Interviewer: How does an antibody grip a surface where greasy side chains sit among amides and charges? It has to cover the former while finding partners for the latter. Our target is a SprT-like domain-containing protein from Kurthia.

Target sequence: MKKWWSYLIVALIVMNERHFAKRFLRKHYNVDLTVPIYVSTKILREGSLGIFVMKNAYEPSYIAIDASLASSKNRQLFRRVLIHELIHYALFVQQLPFQDDSPLFHKEVIKHGSLLSGQVMIENGHFSLLDEAI

Starting antibody Fv, numbered sequentially along each chain: VH: EVKLLESGGGLVQPGGSLKLSCAASGFTFSDYNMNWVRQAPGKGLEWIGEILSDGSYINYTPSLKDKFIISRDNAKNTLYLQMIKVRSEDTALYYCVRFDTNLQLFDSWGQGTLVTVSA VL: QAVVTQESALTTSPGETVTLTCRSSTGAVPYNPYVNWVQEKPDHLFTGLIGGNFKRAPGVPARFSGSLIGDKAALTITGAQTEDEAIYFCALRFNGLTVFGGGTKLTVL

Co-folded model of the target and the binder:
């Protein structure tokens, strides 16, 4: 049975991560965060840990991180996935190449010690990182 | 306060080369994306291109690609524009322009340096 | 490529409200976080006024405001002053390219 404190813990994690996101974007890209950051139970089921969603070709809509990461044990992974989505956001609002396959995005991900697609393994409900093993 | 000072303009023959400089002061140059913009006599403004604050990405107006090379030296607080194989159509005032990403604005402009391409 | 169109000239009087417009050849400007308004005063003195999401730069008088009107971007000067006589450029961004308008010469009185 879930209790009020589990919702409070998730809310505090998201609030703290939103403060980080504002500082990160300002420090590294001089960009304001103008969209919400959500947690969602559906993202992992779609094969991702986070998403950046656009309203159209010019307007950002939101960032979402899978709810399974919104826990104290997965805080480091939450942060790294969030940075990945913040880089998408930052490049998008500057109208720069921003998609996963762009060389600029790949370079920015490495620069900030974030994760590329496919670097996370899931075993028995636990997350582990695949460093660039090869 | 914020100051952008272009230099290196002058008379150049068609087919020649010229390198413009922009000295920046009054702000942390390495925090800002920079742009070059030109204005031909009696004409409006033409965006030449941009360079990110760390120099990692450079983009140009397509028709000017391969004619101009934008670079920056953050240790010297200087933006550069290399012009190659200049033509008479390249006669213009060339402006160094700061872009503030928090405002999404071309907020500070230099006074311009004149390039004259004459046979 | 996209063409950005502005009125070539407008005349107003001190104290009046004047609106300058900025139109894209590619269609409506329904939302553009990169709409810029820049002022040129004599001897090529350029100053950024209004940036993305119609944010006014620090130190720019409150009489300057940006908006969308129909399919165009707009700069409104509410209560124009004689020192507002200048050329005003807009800029839009399309597929990572910045395109300036031709500029509007505003005469005050």

Designer: Every structure and binding effect here is calculated, and only experiments could confirm them.

Interviewer: The first round makes VL Y31T and F94K. How does that rank against the start?

Designer: The start is predicted to bind more strongly and remains the incumbent. Both replacements remove aromatic rings, from CDR-L1 and CDR-L3, but neither design docks reliably, so contacts cannot explain the difference.

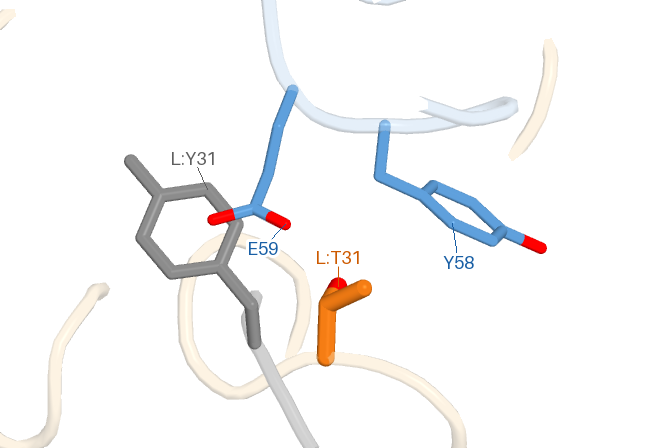
VL Y31T near target Y58 and E59, with the old side chain gray, the new one orange and target residues blue. Throughout, dashed lines are the polar contacts of just the one model drawn; a bond that most other predictions lack is treated as absent in the text.

Interviewer: Which way does binding move with VH L52M plus VL P33N and Y34S?

Designer: Upward, in the prediction, and we have a new incumbent with a defined pose. VH M52, in CDR-H2, rests against target Y29, L96 and L104, a hydrophobic patch that flexible methionine may fit well. In CDR-L1, S34 lies against target Y58 and hydrogen-bonds to Q95, while VL N33 grazes A57 and Y58. The three replacements share the credit.

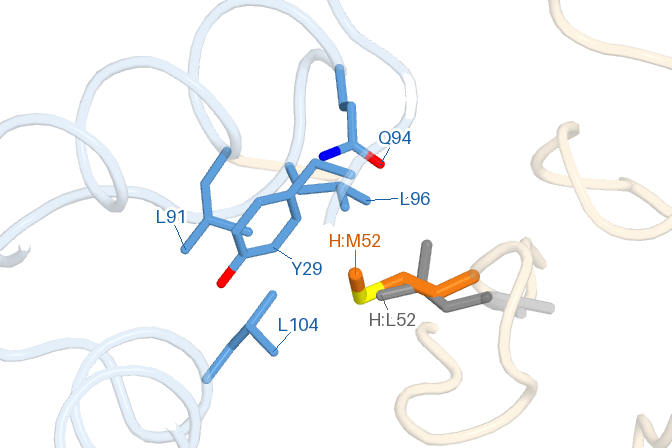
VH L52M with target Y29, L96 and L104.

Interviewer: Could VH M52F and Q104L with VL N53Y strengthen binding?

Designer: No, predicted binding falls sharply, and the pose becomes uncertain. A rigid ring may not fit where methionine does, and leucine cannot keep VH Q104's hydrogen bond to the target Y58 backbone. VL N53 only brushes that residue. Any of the three could be responsible.

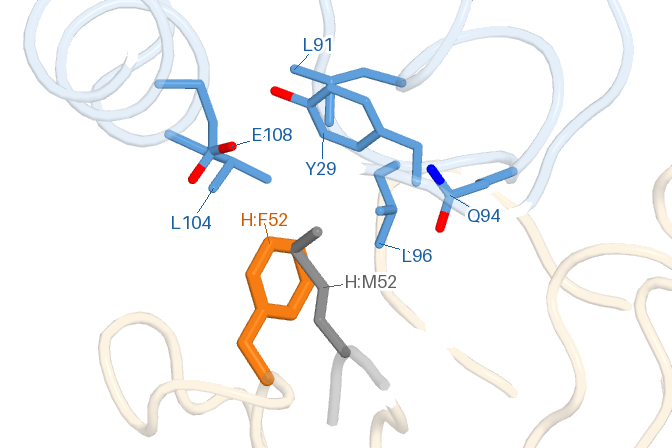
VH M52F with target Y29, L96 and L104.

Interviewer: How do VH M52L and F99H with VL S34Y compare with the incumbent?

Designer: The incumbent is predicted to be far stronger. Two of these restore starting residues, and the docking is again unreliable. The variant alters the methionine on the hydrophobic patch and both VH F99 and VL S34, which touch target Q95. Shape may matter at VH 52, since leucine is also hydrophobic.

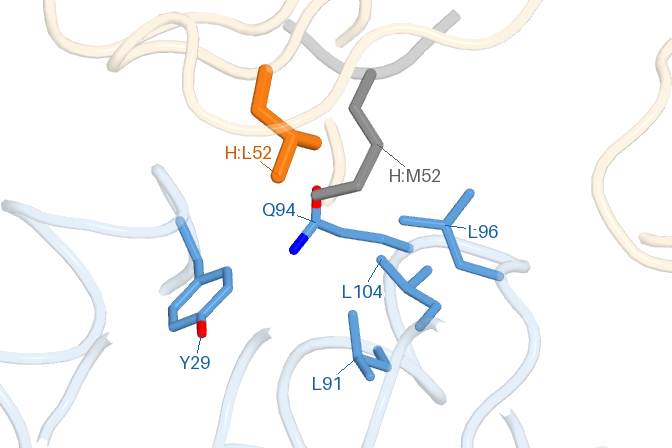
VH M52L with target Y29, L96 and L104.

Interviewer: Where does binding go with VH N33D plus VL G52Y and G96R?

Designer: Steeply down in the model, with no dependable pose. VH N33 hydrogen-bonds to target Q94, and aspartate cannot donate as an amide does. VL G52 skims target Y58, and VL G96 skims Q95 through P97, so large side chains may crowd those spots.

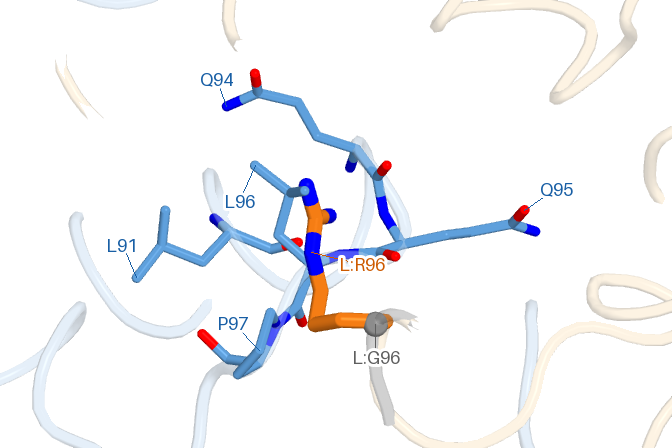
VL G96R, overlaid on the earlier pose, near target Q95, L96 and P97.

Interviewer: Might VH F99Y with VL P30Q and R93S boost binding?

Designer: No, a large loss is expected. In the incumbent, VL R93 in CDR-L3 hydrogen-bonds to both the backbone and side chain of target Q95, probably beyond serine's reach. VH F99 also touches Q95, and VL P30 lightly meets target N56 and Y58. The variant has no settled pose to show which matters.

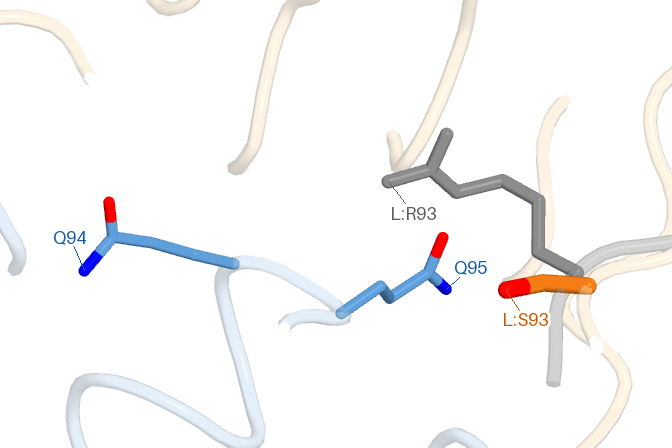
VL R93S, overlaid on the earlier pose, with target Q94 and Q95.

Interviewer: Which is stronger, the incumbent or a variant with VH D54W, VH Q104Y and VL R93L?

Designer: The incumbent, by a wide predicted margin, and the variant's placement is unclear. Tryptophan gives up VH D54's salt bridge to target K111, while the other replacements remove residues that hydrogen-bond to target Y58 and Q95. Hydrophobic bulk seems a poor exchange for these polar partners.

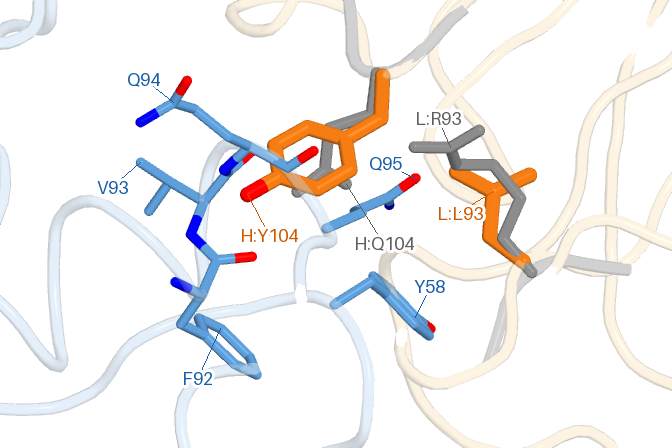
VH Q104Y and VL R93L, overlaid on the earlier pose, near target Y58 and Q95.

Interviewer: What direction do VH T101Q and VL N32Q take us?

Designer: Strongly upward in the prediction, so both carry forward. VH T101, in CDR-H3, touches target V93 and Q94, whereas glutamine keeps only Q94. VL 32 grazes target A57 before and after. These contacts do not explain the gain.

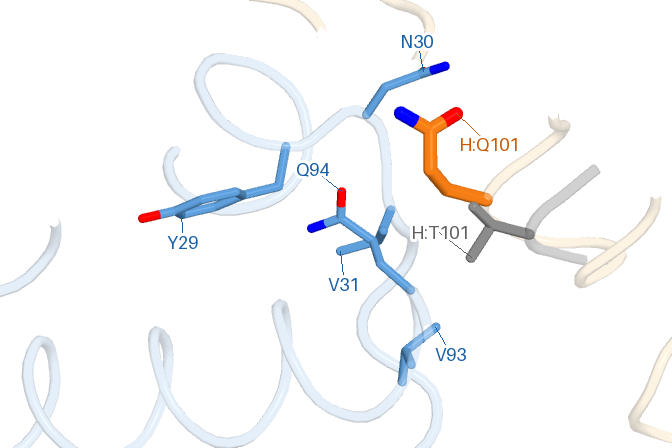
VH T101Q with target V93 and Q94.

Interviewer: Could VL G52S, R93N and N95W improve binding?

Designer: No, modelled binding drops heavily and the docking loses definition. VL R93 now hydrogen-bonds to the target Q94 backbone and lies along Q95, and asparagine may be too short for that. Tryptophan may crowd target P97, where VL N95 sits, and serine adds a side chain beside target Y58.

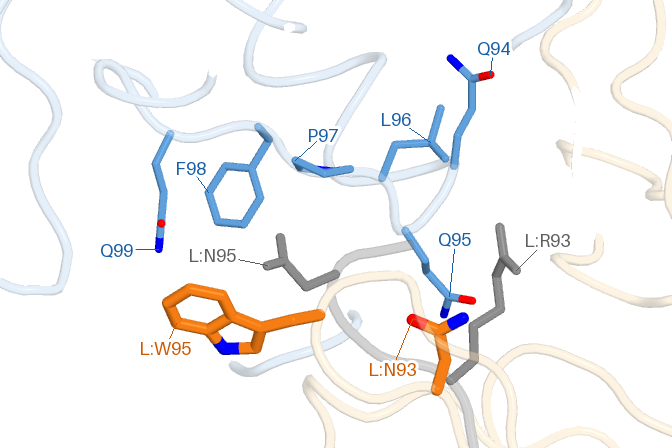
VL N95W and R93N, overlaid on the earlier pose, with target Q94, Q95 and P97.

Interviewer: Rank VH D31S, Y57W and Q104E against the incumbent.

Designer: The incumbent is predicted to bind much more strongly, and the variant finds no trustworthy pose. VH D31 meets target N30, and VH Y57 covers target P97 and L104, where tryptophan may be too large. VH Q104 hydrogen-bonds to the backbone of target Y58 and V93, and glutamate cannot donate to backbone carbonyls.

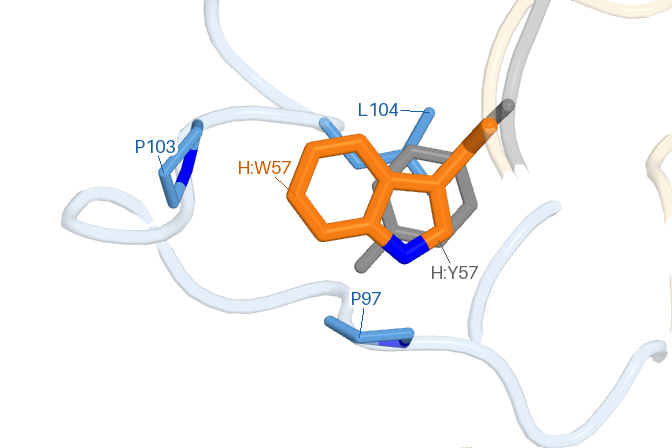
VH Y57W, overlaid on the earlier pose, with target P97 and L104.

Interviewer: How does binding shift with VH S53L and S56D?

Designer: It rises in the model, and the pair joins the incumbent. VH S53 hardly reaches target H28, while leucine settles against H28 and Y29. Aspartate keeps the backbone hydrogen bond to target K107 and adds a salt bridge to K111. Both plausibly help. Elsewhere, VH Q101 and VL N95 gain hydrogen bonds to the backbone of target Y29 and Q95 respectively, though VH Y57 leaves P97.

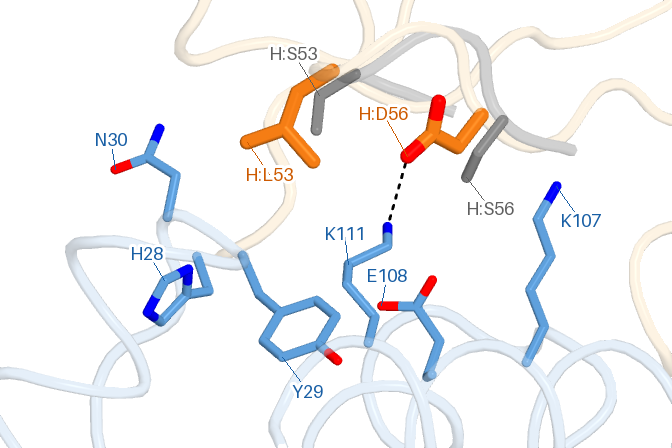
VH S56D and S53L with target H28, Y29, K107 and K111.

Interviewer: Might VH D54F with VL F54P and N95G raise affinity?

Designer: No, predicted affinity plunges, leaving no clear pose. VH D54 sits near like-charged target E108, but removing it also sacrifices a salt bridge to K111. Proline takes away VL F54's ring from target Y58. Glycine removes the side chain touching target P97 and may loosen the backbone pairing with Q95.

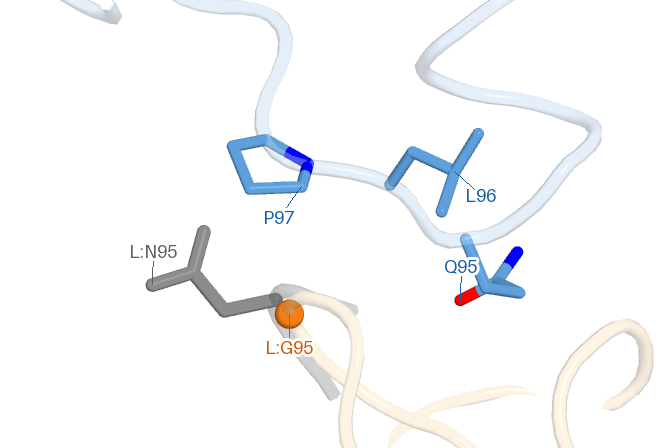
VL N95G with target Q95, L96 and P97.

Interviewer: How do VH L53V and Y57L with VL F94W rank?

Designer: Far below the incumbent in predicted binding, and without reliable docking. The smaller VH residues may leave gaps, valine at target H28 and Y29, and leucine at target L104. VL F94 only brushes target Q95, so tryptophan's effect is hard to judge.

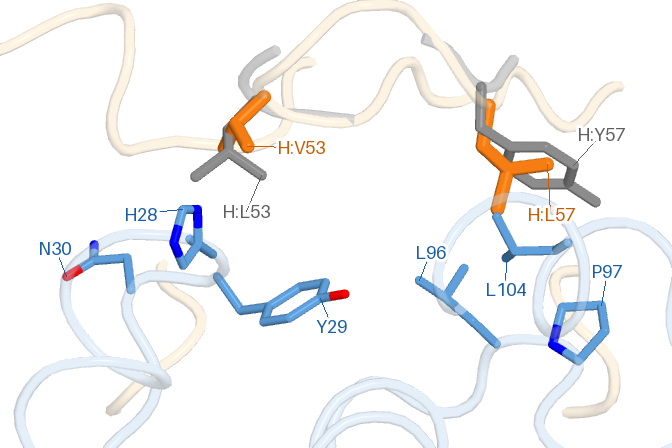
VH Y57L and L53V, overlaid on the earlier pose, with target H28, Y29 and L104.

Interviewer: Which way does binding go with VH D31Q, F99K and Q104L?

Designer: Up, by prediction, so these are kept. VH Q31 retains the contacts with target N30 and adds a hydrogen bond to the K27 backbone. VH F99 has no steady contact by now, and lysine just reaches target Q95. VH L104 gives up a hydrogen bond to target V93 and leans on Q95, while VL S34 and N53 lose contact with Q95 and Y58 respectively. Q104L also appears in the third round's losing variant, so a group's result is no verdict on each member.

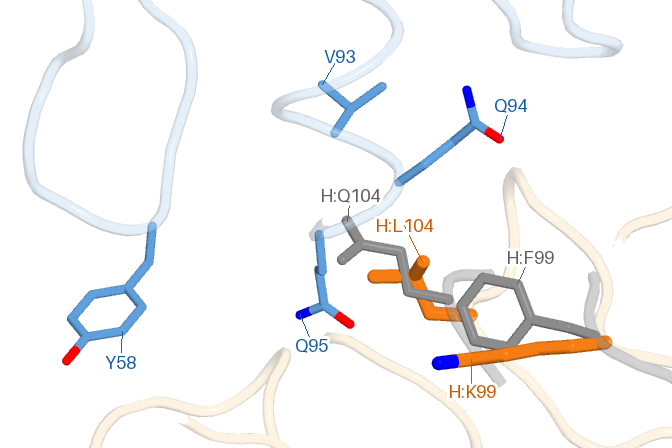
VH Q104L and F99K with target V93, Q94 and Q95.

Interviewer: Which design is best overall?

Designer: This last one, with a confidently modelled interface and far stronger predicted binding than the start.

Its sequence: VH: EVKLLESGGGLVQPGGSLKLSCAASGFTFSQYNMNWVRQAPGKGLEWIGEIMLDGDYINYTPSLKDKFIISRDNAKNTLYLQMIKVRSEDTALYYCVRKDQNLLLFDSWGQGTLVTVSA VL: QAVVTQESALTTSPGETVTLTCRSSTGAVPYQNSVNWVQEKPDHLFTGLIGGNFKRAPGVPARFSGSLIGDKAALTITGAQTEDEAIYFCALRFNGLTVFGGGTKLTVL

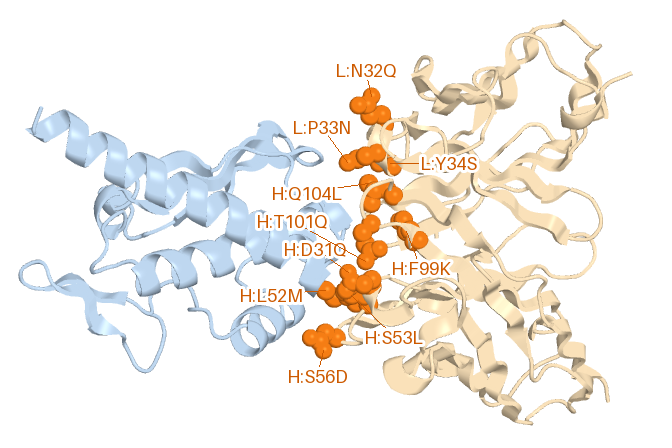
The final complex, with the target pale blue, the binder pale orange and side chains that differ from the start as orange spheres.

Interviewer: What does this target want from a binder?

Designer: The predictions favor hydrophobic cover for target Y29, L96, P97 and L104, supplied by methionine, leucine and tyrosine at VH 52, 53 and 57. They favor aspartates at VH 54 and 56 facing target K111, despite nearby E108.

Hydrogen bonds carry much of the rest. The amides of VH Q31, Q101 and N102 reach the target backbone between K27 and D32, VH N33 pairs with Q94, and VL R93 holds Q95, which VH L104 also touches. VL P30, Y31 and N33 gather around target Y58, with Y31 bonding to E59.

The predictions discourage shortening VL R93, removing the charge at VH 54, swapping out VH M52 or Y57, and enlarging VL G52 or G96. Each warning is an inference from replacements made in groups.